The target is single-stranded DNA-binding protein.

Target sequence: MGTSVDWEGNLGSAPEFKEFANGNKDPRRLLRLNVYFDNSIPKADGSGFEDRGGFWANVEYWHRDAEHYANLFQKGMRVMIQGRAIIDNWTKDGKEFSALKVQASRVAILPHRVEAVQLAPSQSYNQPQSEQQHTDRNSTQNDAAPHFDEDIPV

Starting binder sequence: GFRAFMREMMGFFARNPDLSRDEFEEHLERFKKAALKNKRFSESQKIQVMVQLQRITPQYDRAHQ

Predicted complex (target, then binder):
């Protein structure tokens, strides 16, 4: 079902994260990306690349860590998408619609526009705390769940 | 067959760069429907058609501001 693809492109917008109840199981978590998959060909004179016409497609990635991905991916980043391209069909108001969609099995940030990275701490937890003022430790602010757009794309 | 379909589709838009927006969208839908309903095309071939049709739209938009 579907055609396996390994496509590379740039994010056109901020990623979207959604979470859905799953009965008594852990919620299902979705990362949605809108990606421009370019068709860039090296210029003959070596001066760079020419886009010969790419295309937009929506990408869905169901993964337990989707929220983490949504916090890291940013508009304009270059990404690699591995997954299946499918034709998504639906009917609305008596009309038939079809669109290309990618069901990703893996998504990756490519570093083309990344200037710095910060890794999570390793297992060595030394806490050289210069202290003071640790008012931030506590916080408080866990009540600010944002409103999510609850529509699921078709 | 499929190669001839792709050649006709791509050639049609190349020969008709000045379509109105309504005409452009009508022909996009015409080619999409023809490909998706063709039982001789594989799913991979239908996806290639969809990819090419989605490439044509930004090209048209750039040419018509």
């Amino acid at each position: 079902m579907g055609t396996s693809v390994d496509w590379e492109g740039n994010l056109g917008s901020a990623p979207e994260f959604k979470e859905f109840a799953n009965g008594n199981k852990d919620p299902r978590r979705l990362l949605r990306l809108n990606v421009y998959f370019d068709n860039s060909i090296p210029k003959a004179d070596g001066s760079g690349f020419e886009d010969r016409g790419g295309f937009w497609a929506n990408v869905e990635y169901w993964h337990r860590d989707a929220e983490h991905y949504a916090n890291l991916f940013q508009k304009g980043m270059r990404v690699m998408i591995q997954g299946r391209a499918i034709i998504d069909n639906w009917t609305k108001d008596g009309k038939e619609f079809s669109a290309l969609k990618v069901q990703a099995s893996r998504v990756a940030i490519l570093p083309h526009r990344v200037e710095a990275v910060q890794l999570a701490p390793s297992q060595s937890y030394n806490q050289p705390q210069s202290e003071q003022q640790h008012t931030d430790r506590n916080s408080t602010q866990n009540d600010a769940a944002p409103h999510f757009d609850e529509d699921i794309p078709v | 067959g499929f190669r001839a379909f792709m050649r006709e589709m791509m050639g049609f838009f190349a020969r008709n760069p000045d379509l109105s927006r309504d005409e452009f969208e009508e022909h996009l839908e015409r080619f999409k429907k023809a490909a998706l309903k063709n039982k001789r095309f594989s799913e991979s071939q239908k996806i290639q058609v969809m990819v090419q049709l989605q490439r044509i739209t930004p090209q048209y938009d750039r040419a018509h501001q």

All structures and effects described here are predictions from a structural model, and none has been verified by experiment.

## Design 1: positions 43 and 47

Modeling suggested that, upon changing E to S at position 43 and I to Y at position 47, the binder lost much of its affinity. Both sites lay on its third helix, where E43 had hydrogen-bonded to the backbone of target G2 and I47 had rested against target A85, I86, I87 and L100. The variant could not be placed reliably. Tyrosine may have been too bulky for that largely nonpolar patch, or serine too short to reach G2. The starting design remained the baseline.

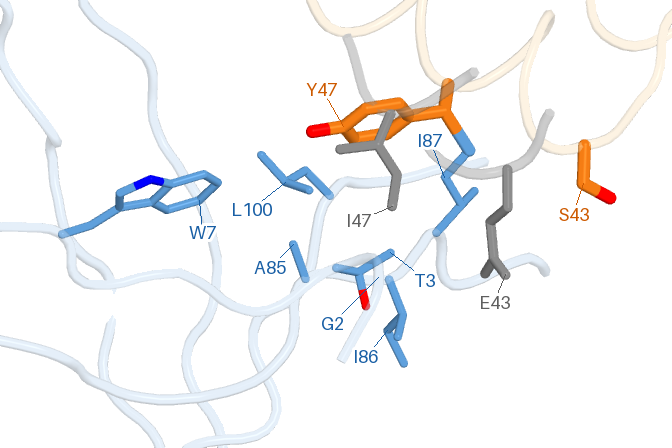
I to Y at position 47 and E to S at position 43 near target G2, A85, I87 and L100, with old side chains gray, new ones orange and target residues blue. Only one of the repeated predictions is pictured each time, with dashes for its possible hydrogen bonds; the text goes by what most predictions agree on, which may be fewer bonds.

## Design 2: positions 50 and 54

The variant with M to L at position 50 and Q to N at position 54 was predicted to be far better able to bind. Leucine kept methionine's contact with target I87 and exchanged target A99 for L100. Asparagine retained the hydrogen bond to the target's W56 backbone but let go of L100. The binder shifted, bringing its K46 against target I87 and its V51 against target L100. The shorter side chains probably let the third helix seat better, although their contributions could not be separated. This became the baseline.

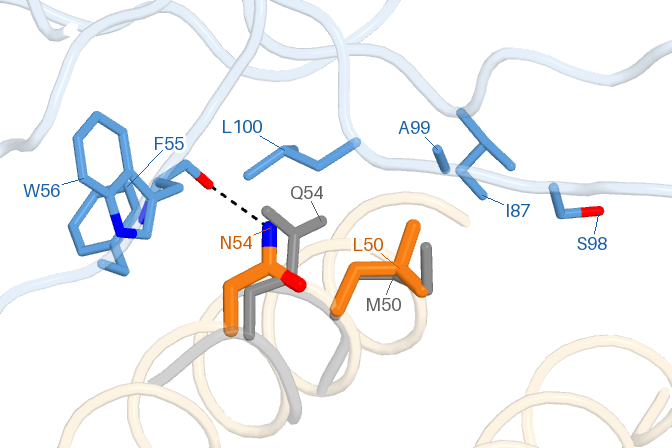
Q to N at position 54 and M to L at position 50, beside target W56, I87, A99 and L100.

## Design 3: positions 36, 44 and 55

Grafting L to Y at position 36, S to A at position 44 and R to K at position 55 onto the baseline greatly loosened its predicted grip. On the second helix, tyrosine kept the contact with target I87 and added a hydrogen bond to target N89. Position 44 still only grazed target T3. Lysine lay against target F55 as arginine had, but lost the hydrogen bond to the target's G53 backbone, a plausible cost of giving up the guanidinium group.

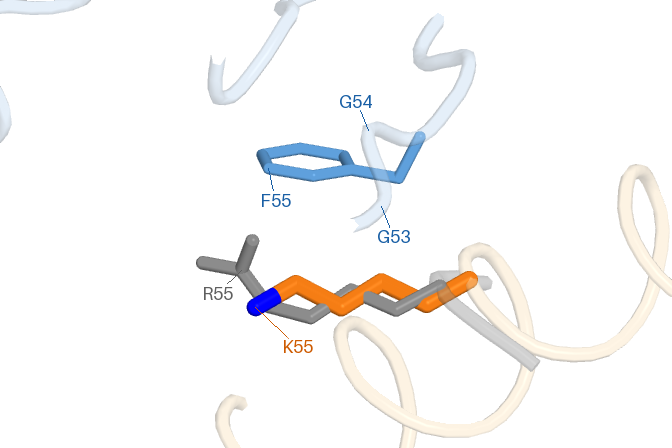
R to K at position 55, beside target G53, G54 and F55.

## Design 4: positions 36, 43 and 50

For L to N at position 36, E to T at position 43 and L to A at position 50, the computed call was much worse. Asparagine traded contact with target I87 for a hydrogen bond to target S98, and threonine touched target G2 without glutamate's hydrogen bond. Alanine reached target L100 but not I87. As the binder moved, its K46 also left I87, so uncovering that hydrophobic side chain was a likely cause.

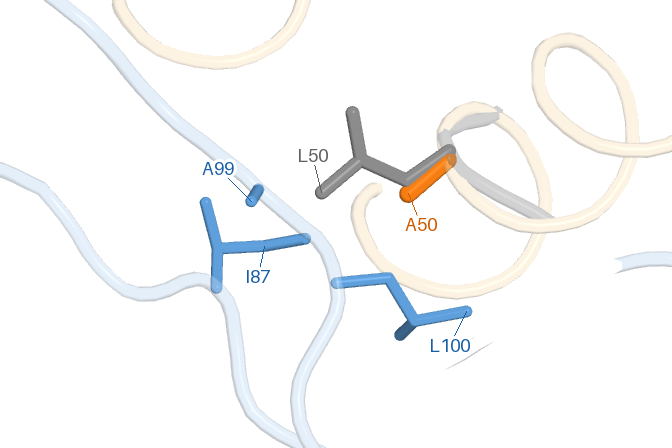
L to A at position 50, beside target I87, A99 and L100.

## Design 5: positions 36 and 46

With L to V at position 36 and K to W at position 46, modeling suggested a large loss of affinity. Both original side chains had leaned on target I87, and the variant found no dependable binding position. Valine has less reach than leucine, and a rigid indole cannot bend as lysine does, so either might have spoiled the fit.

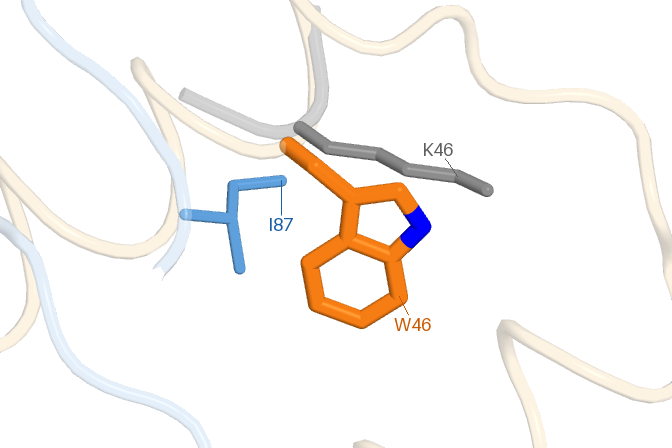
K to W at position 46, beside target I87.

## Design 6: positions 54 and 55

The combination of N to T at position 54 and R to K at position 55 was expected to leave the binder far less able to bind. Both new residues touched target F55, but the hydrogen bonds to the backbone of target W56 and G53 disappeared, and the binder shifted. Those bonds may have held the helix in register, which nonpolar contact alone would do less precisely.

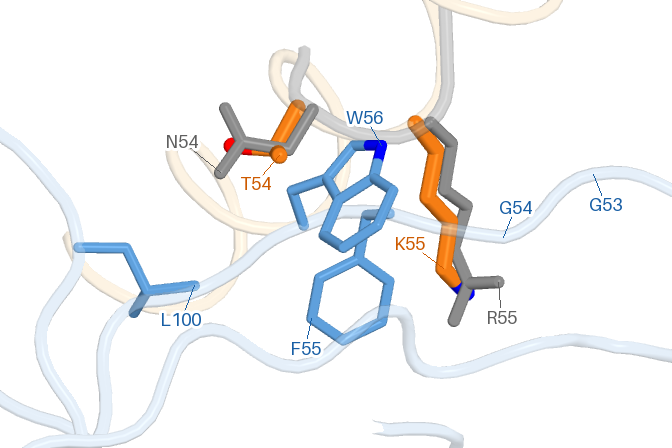
R to K at position 55 and N to T at position 54, beside target G53, F55 and W56.

## Design 7: positions 33, 46 and 50

Introducing K to E at position 33, K to R at position 46 and L to Q at position 50 sharply weakened the modeled grip. Glutamate put a negative charge near target E96, and arginine only brushed target I87. Glutamine still touched I87 and hydrogen-bonded to target S98 and the L100 backbone, but in the shifted complex neither it nor binder V51 made nonpolar contact with L100. The new bonds apparently could not offset the repulsion and poorer packing.

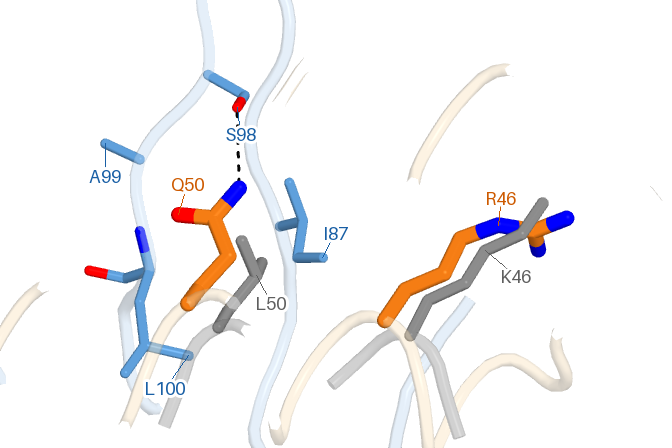
L to Q at position 50 and K to R at position 46, beside target I87, S98 and L100.

## Design 8: positions 50, 57 and 61

The prediction for L to M at position 50, T to I at position 57 and D to P at position 61 was worse. Methionine spread across target I87, S98, A99 and L100. Binder K46 lost target I87, and binder V51 moved from target L100 to W7, while binder I47 picked up L100. Positions 57 and 61 had no lasting target contact before or after, though proline could have disturbed the helix.

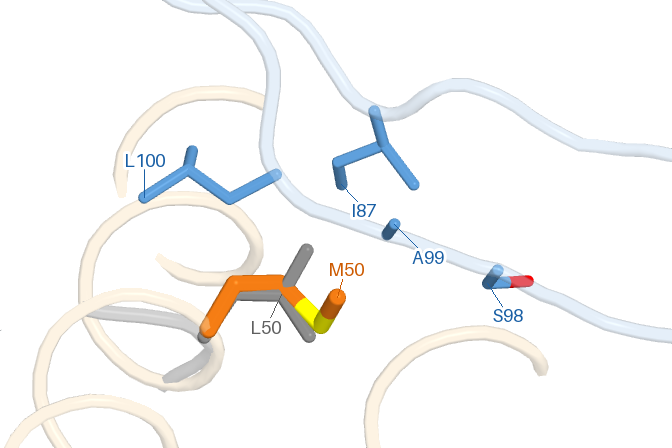
L to M at position 50, beside target I87, S98, A99 and L100.

## Design 9: positions 47, 50 and 54

Modeling suggested that the binder lost much of its affinity upon changing I to L at position 47, L to M at position 50 and N to D at position 54. No convincing complex emerged. The edits reshaped the surface facing target A85, I86, I87 and L100, and replaced the amide bonded to the target's W56 backbone. Aspartate's side chain cannot donate a hydrogen bond and is costly to bury, making it one reasonable suspect.

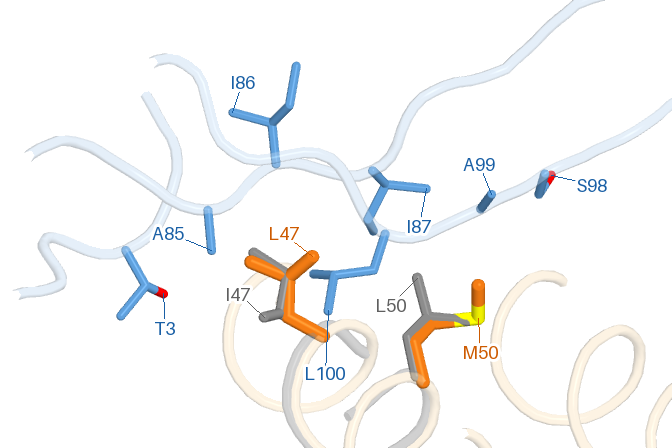
I to L at position 47 and L to M at position 50, overlaid on the baseline pose near target A85, I87 and L100.

## Design 10: positions 32, 46 and 50

The variant carrying K to Q at position 32, K to S at position 46 and L to Q at position 50 was predicted to bind far less well. Its placement was uncertain. In the baseline, K32 on the second helix had lain against target S98 and bonded to its backbone, while K46 and L50 covered target I87. Serine and glutamine probably offered too little hydrocarbon for that job.

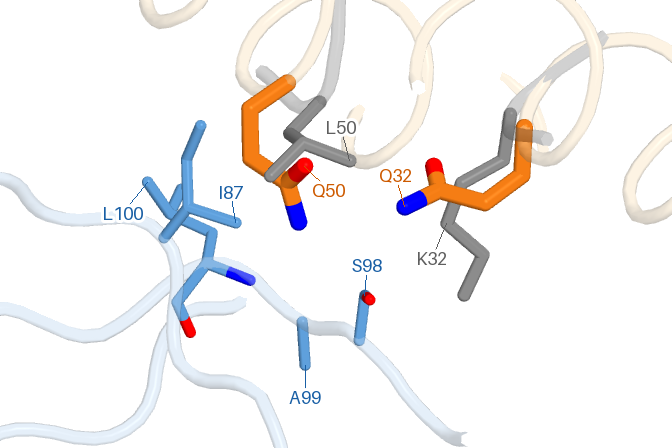
L to Q at position 50 and K to Q at position 32, overlaid on the baseline pose near target I87, S98 and L100.

## Design 11: positions 46, 51 and 55

Putting K to E at position 46, V to A at position 51 and R to M at position 55 into the baseline greatly loosened its computed hold. The model settled on no clear arrangement. Glutamate brought a carboxylate toward target I87, alanine offered less bulk to target F55 and L100, and methionine could not reproduce arginine's bond to the target's G53 backbone. Any of these could have contributed.

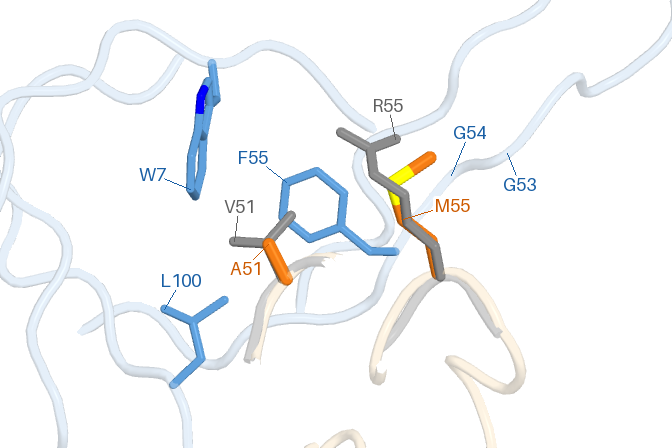
R to M at position 55 and V to A at position 51, overlaid on the baseline pose near target G53, F55 and L100.

## Design 12: positions 54 and 59

For N to H at position 54 and Q to Y at position 59, the modeled verdict was much worse. Histidine kept the bond to the target's W56 backbone and added contact with target F55 and L100, while position 59 lost its faint touch on target R52 and G53. These contacts did not explain so large a drop. The binder did shift, perhaps to accommodate the ring.

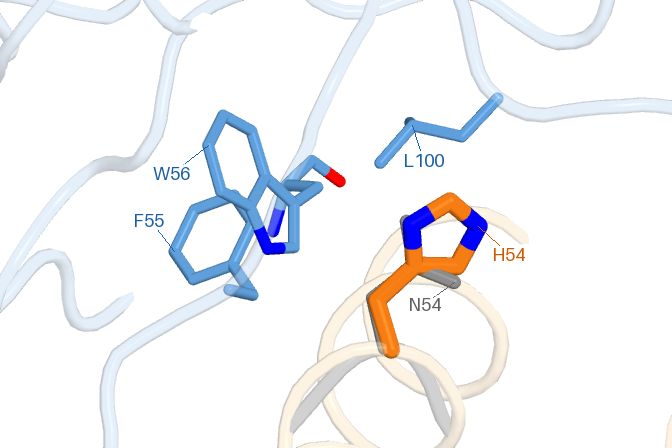
N to H at position 54 near target F55, W56 and L100, with the previous binder overlaid on the new pose.

## Design 13: positions 44, 58 and 61

Modeling suggested that the binder gained affinity upon changing S to A at position 44, P to N at position 58 and D to H at position 61. Proline had touched target Y36, whereas asparagine hydrogen-bonded to the target's G54 backbone and lay against W56. Position 44 still only skimmed target T3, and position 61 stayed clear of the target. Binder E43, V51 and N54 gained contact with target M1, W7 and F55, respectively. Position 58 was the likeliest source of the gain, with a new bond and no proline to strain the helix, but it was not tested alone. All three edits entered the baseline.

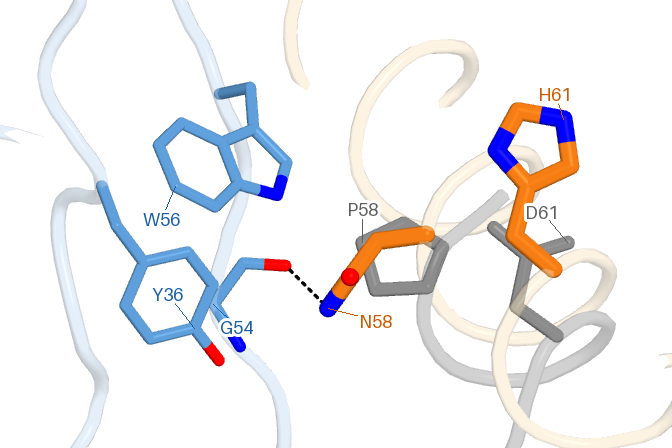
P to N at position 58 and D to H at position 61, with target Y36, G54 and W56.

## Design 14: positions 36 and 50

The pairing of L to Y at position 36 and L to M at position 50 was expected to leave the binder less able to bind. Tyrosine again reached target N89, and methionine again extended to target S98 and A99. However, binder K32 no longer rested against S98, and binder K46 and I47 lost target I87 and G2, respectively. Despite gains elsewhere, the larger or longer side chains seemed to displace their neighbors.

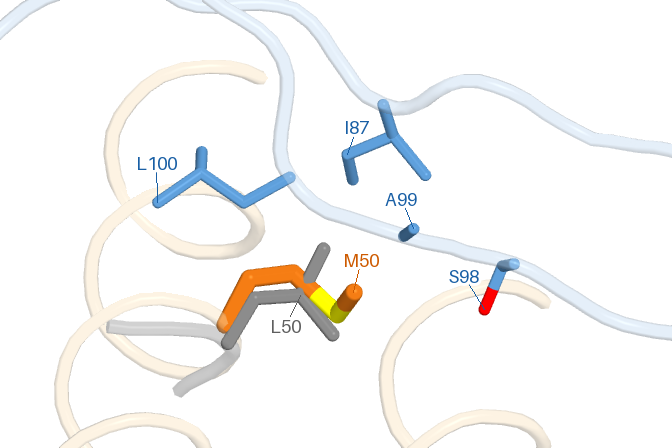
L to M at position 50, with target I87, S98, A99 and L100.

## Design 15: positions 32, 54 and 62

Grafting on K to R at position 32, N to R at position 54 and R to E at position 62 severely weakened the predicted grip. No trustworthy pose remained. Binder R62 had formed a salt bridge with target D51 and a hydrogen bond to target Y36, so glutamate would have set acid against acid. Arginine was probably also too large at position 54, and may have altered the bond from position 32 to target S98.

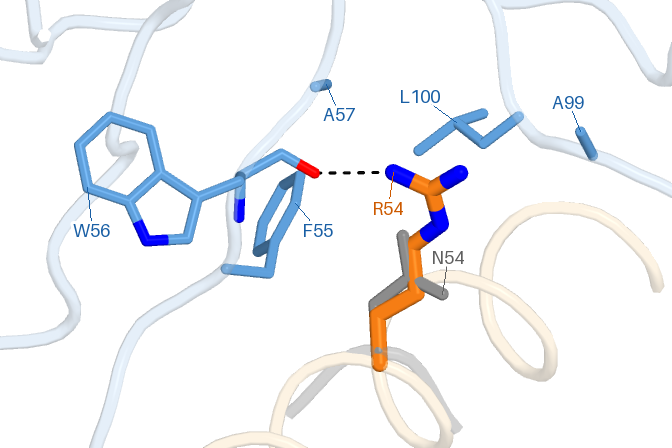
N to R at position 54, beside target F55, W56 and L100.

## Design 16: positions 43 and 58

For E to D at position 43 and N to D at position 58, the computed call was worse. Shortening residue 43 reduced its contact with target M1 to a graze. At position 58, aspartate hydrogen-bonded to target Y36 but gave up the target's G54 backbone and W56. That suggested a role for asparagine's donor group, though the lost reach at position 43 may also have mattered.

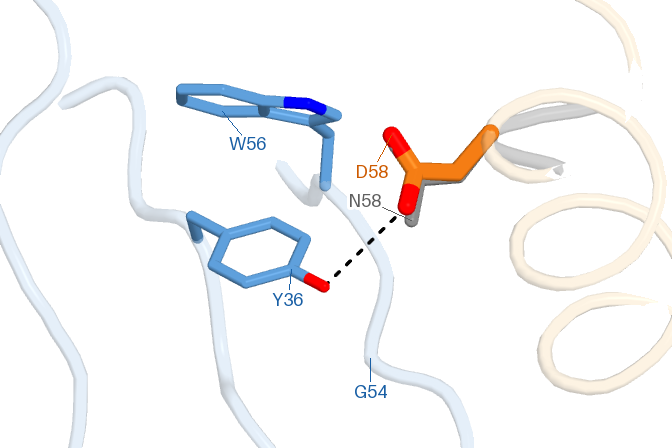
N to D at position 58, beside target Y36, G54 and W56.

## Design 17: positions 32 and 43

Upon changing K to A at position 32 and E to Q at position 43, the binder lost modeled affinity. Alanine could supply neither lysine's contact with target S98 nor its bond to that backbone. Glutamine left target M1 and only just reached target I87. Each edit thus removed a contact at the rim of the interface, and the cost may have been shared.

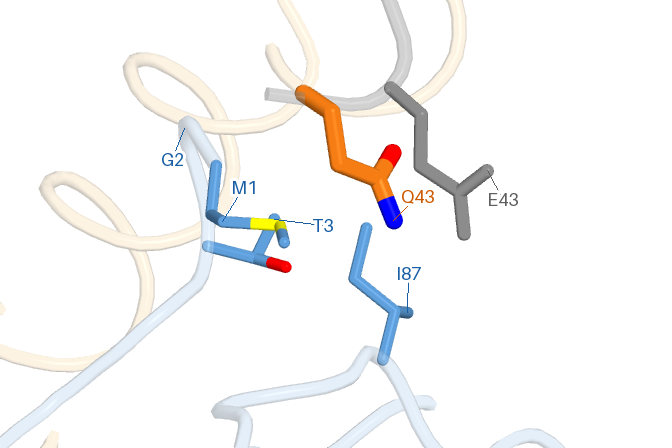
E to Q at position 43, with target M1, G2 and I87.

## Design 18: positions 36 and 54

The variant with L to Y at position 36 and N to V at position 54 was predicted to be far less able to bind, and it could not be positioned with confidence. Tyrosine in place of the leucine against target I87 had still allowed a defined complex in earlier designs. Suspicion therefore fell more on valine, whose side chain cannot hydrogen-bond to the target's W56 backbone.

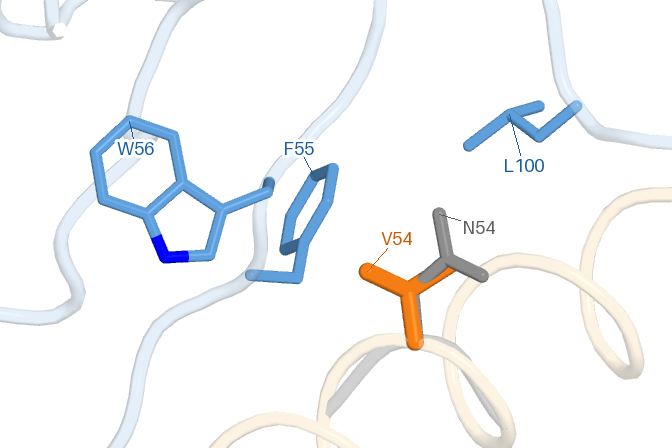
N to V at position 54, overlaid on the baseline pose near target F55, W56 and L100.

## Design 19: positions 47, 51 and 62

Adding I to K at position 47, V to T at position 51 and R to Y at position 62 greatly loosened the predicted grip. The bound arrangement became unreliable. Lysine put a charge where isoleucine had met target G2, A85 and I87, and threonine put a hydroxyl where valine had met target W7, F55 and L100. Tyrosine could not keep the salt bridge to target D51. All three were plausible liabilities.

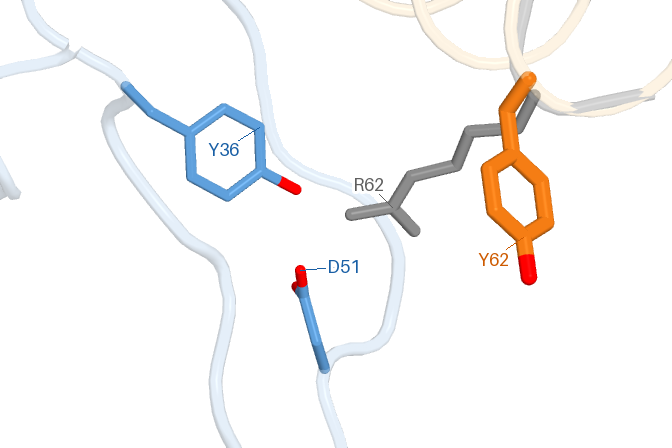
R to Y at position 62, overlaid on the baseline pose near target Y36 and D51.

## What the predictions favor

Design 13 was the best overall, with a confidently modeled interface and far better predicted binding than the start. It carried L50 and N54 from design 2, together with A44, N58 and H61.

Final binder sequence: GFRAFMREMMGFFARNPDLSRDEFEEHLERFKKAALKNKRFSEAQKIQVLVQLNRITNQYHRAHQ

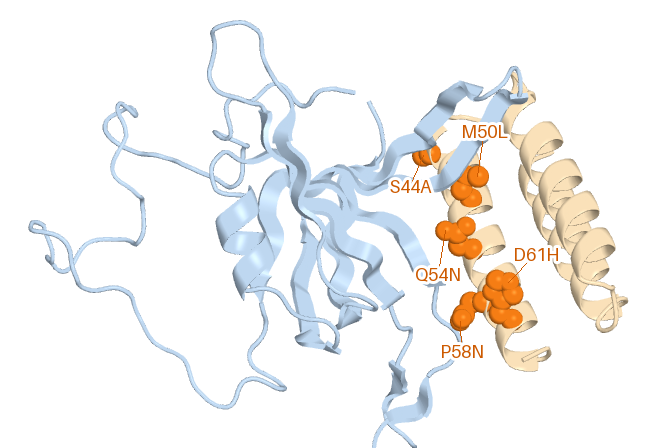
The final complex, with the target pale blue, the binder pale orange and side chains that differ from the start shown as orange spheres.

Because edits always came in groups, preferences at single positions remain inferences. The predictions favored medium-sized aliphatic side chains at the center: binder L36, I47, L50 and V51 covering the target strands around W7, F55, A85, I87 and L100, helped by binder K46 against I87. Designs with aromatic, polar or smaller replacements there fared worse, as did those restoring methionine at position 50.

Around that center, the predictions favored side chains able to hydrogen-bond to the target's backbone: binder K32 to S98, N54 to W56, R55 to G53 and N58 to G54. A compact, neutral amide suited position 54, where every design replacing asparagine fared far worse. At the ends of the interface, binder E43 reached target M1, and binder R62 paired with target D51 and Y36.

The models argued against acids facing target D51 or E96, against aspartate in place of either interface asparagine, and against adding bulk or polar contacts at the expense of the close fit over target I87 and L100.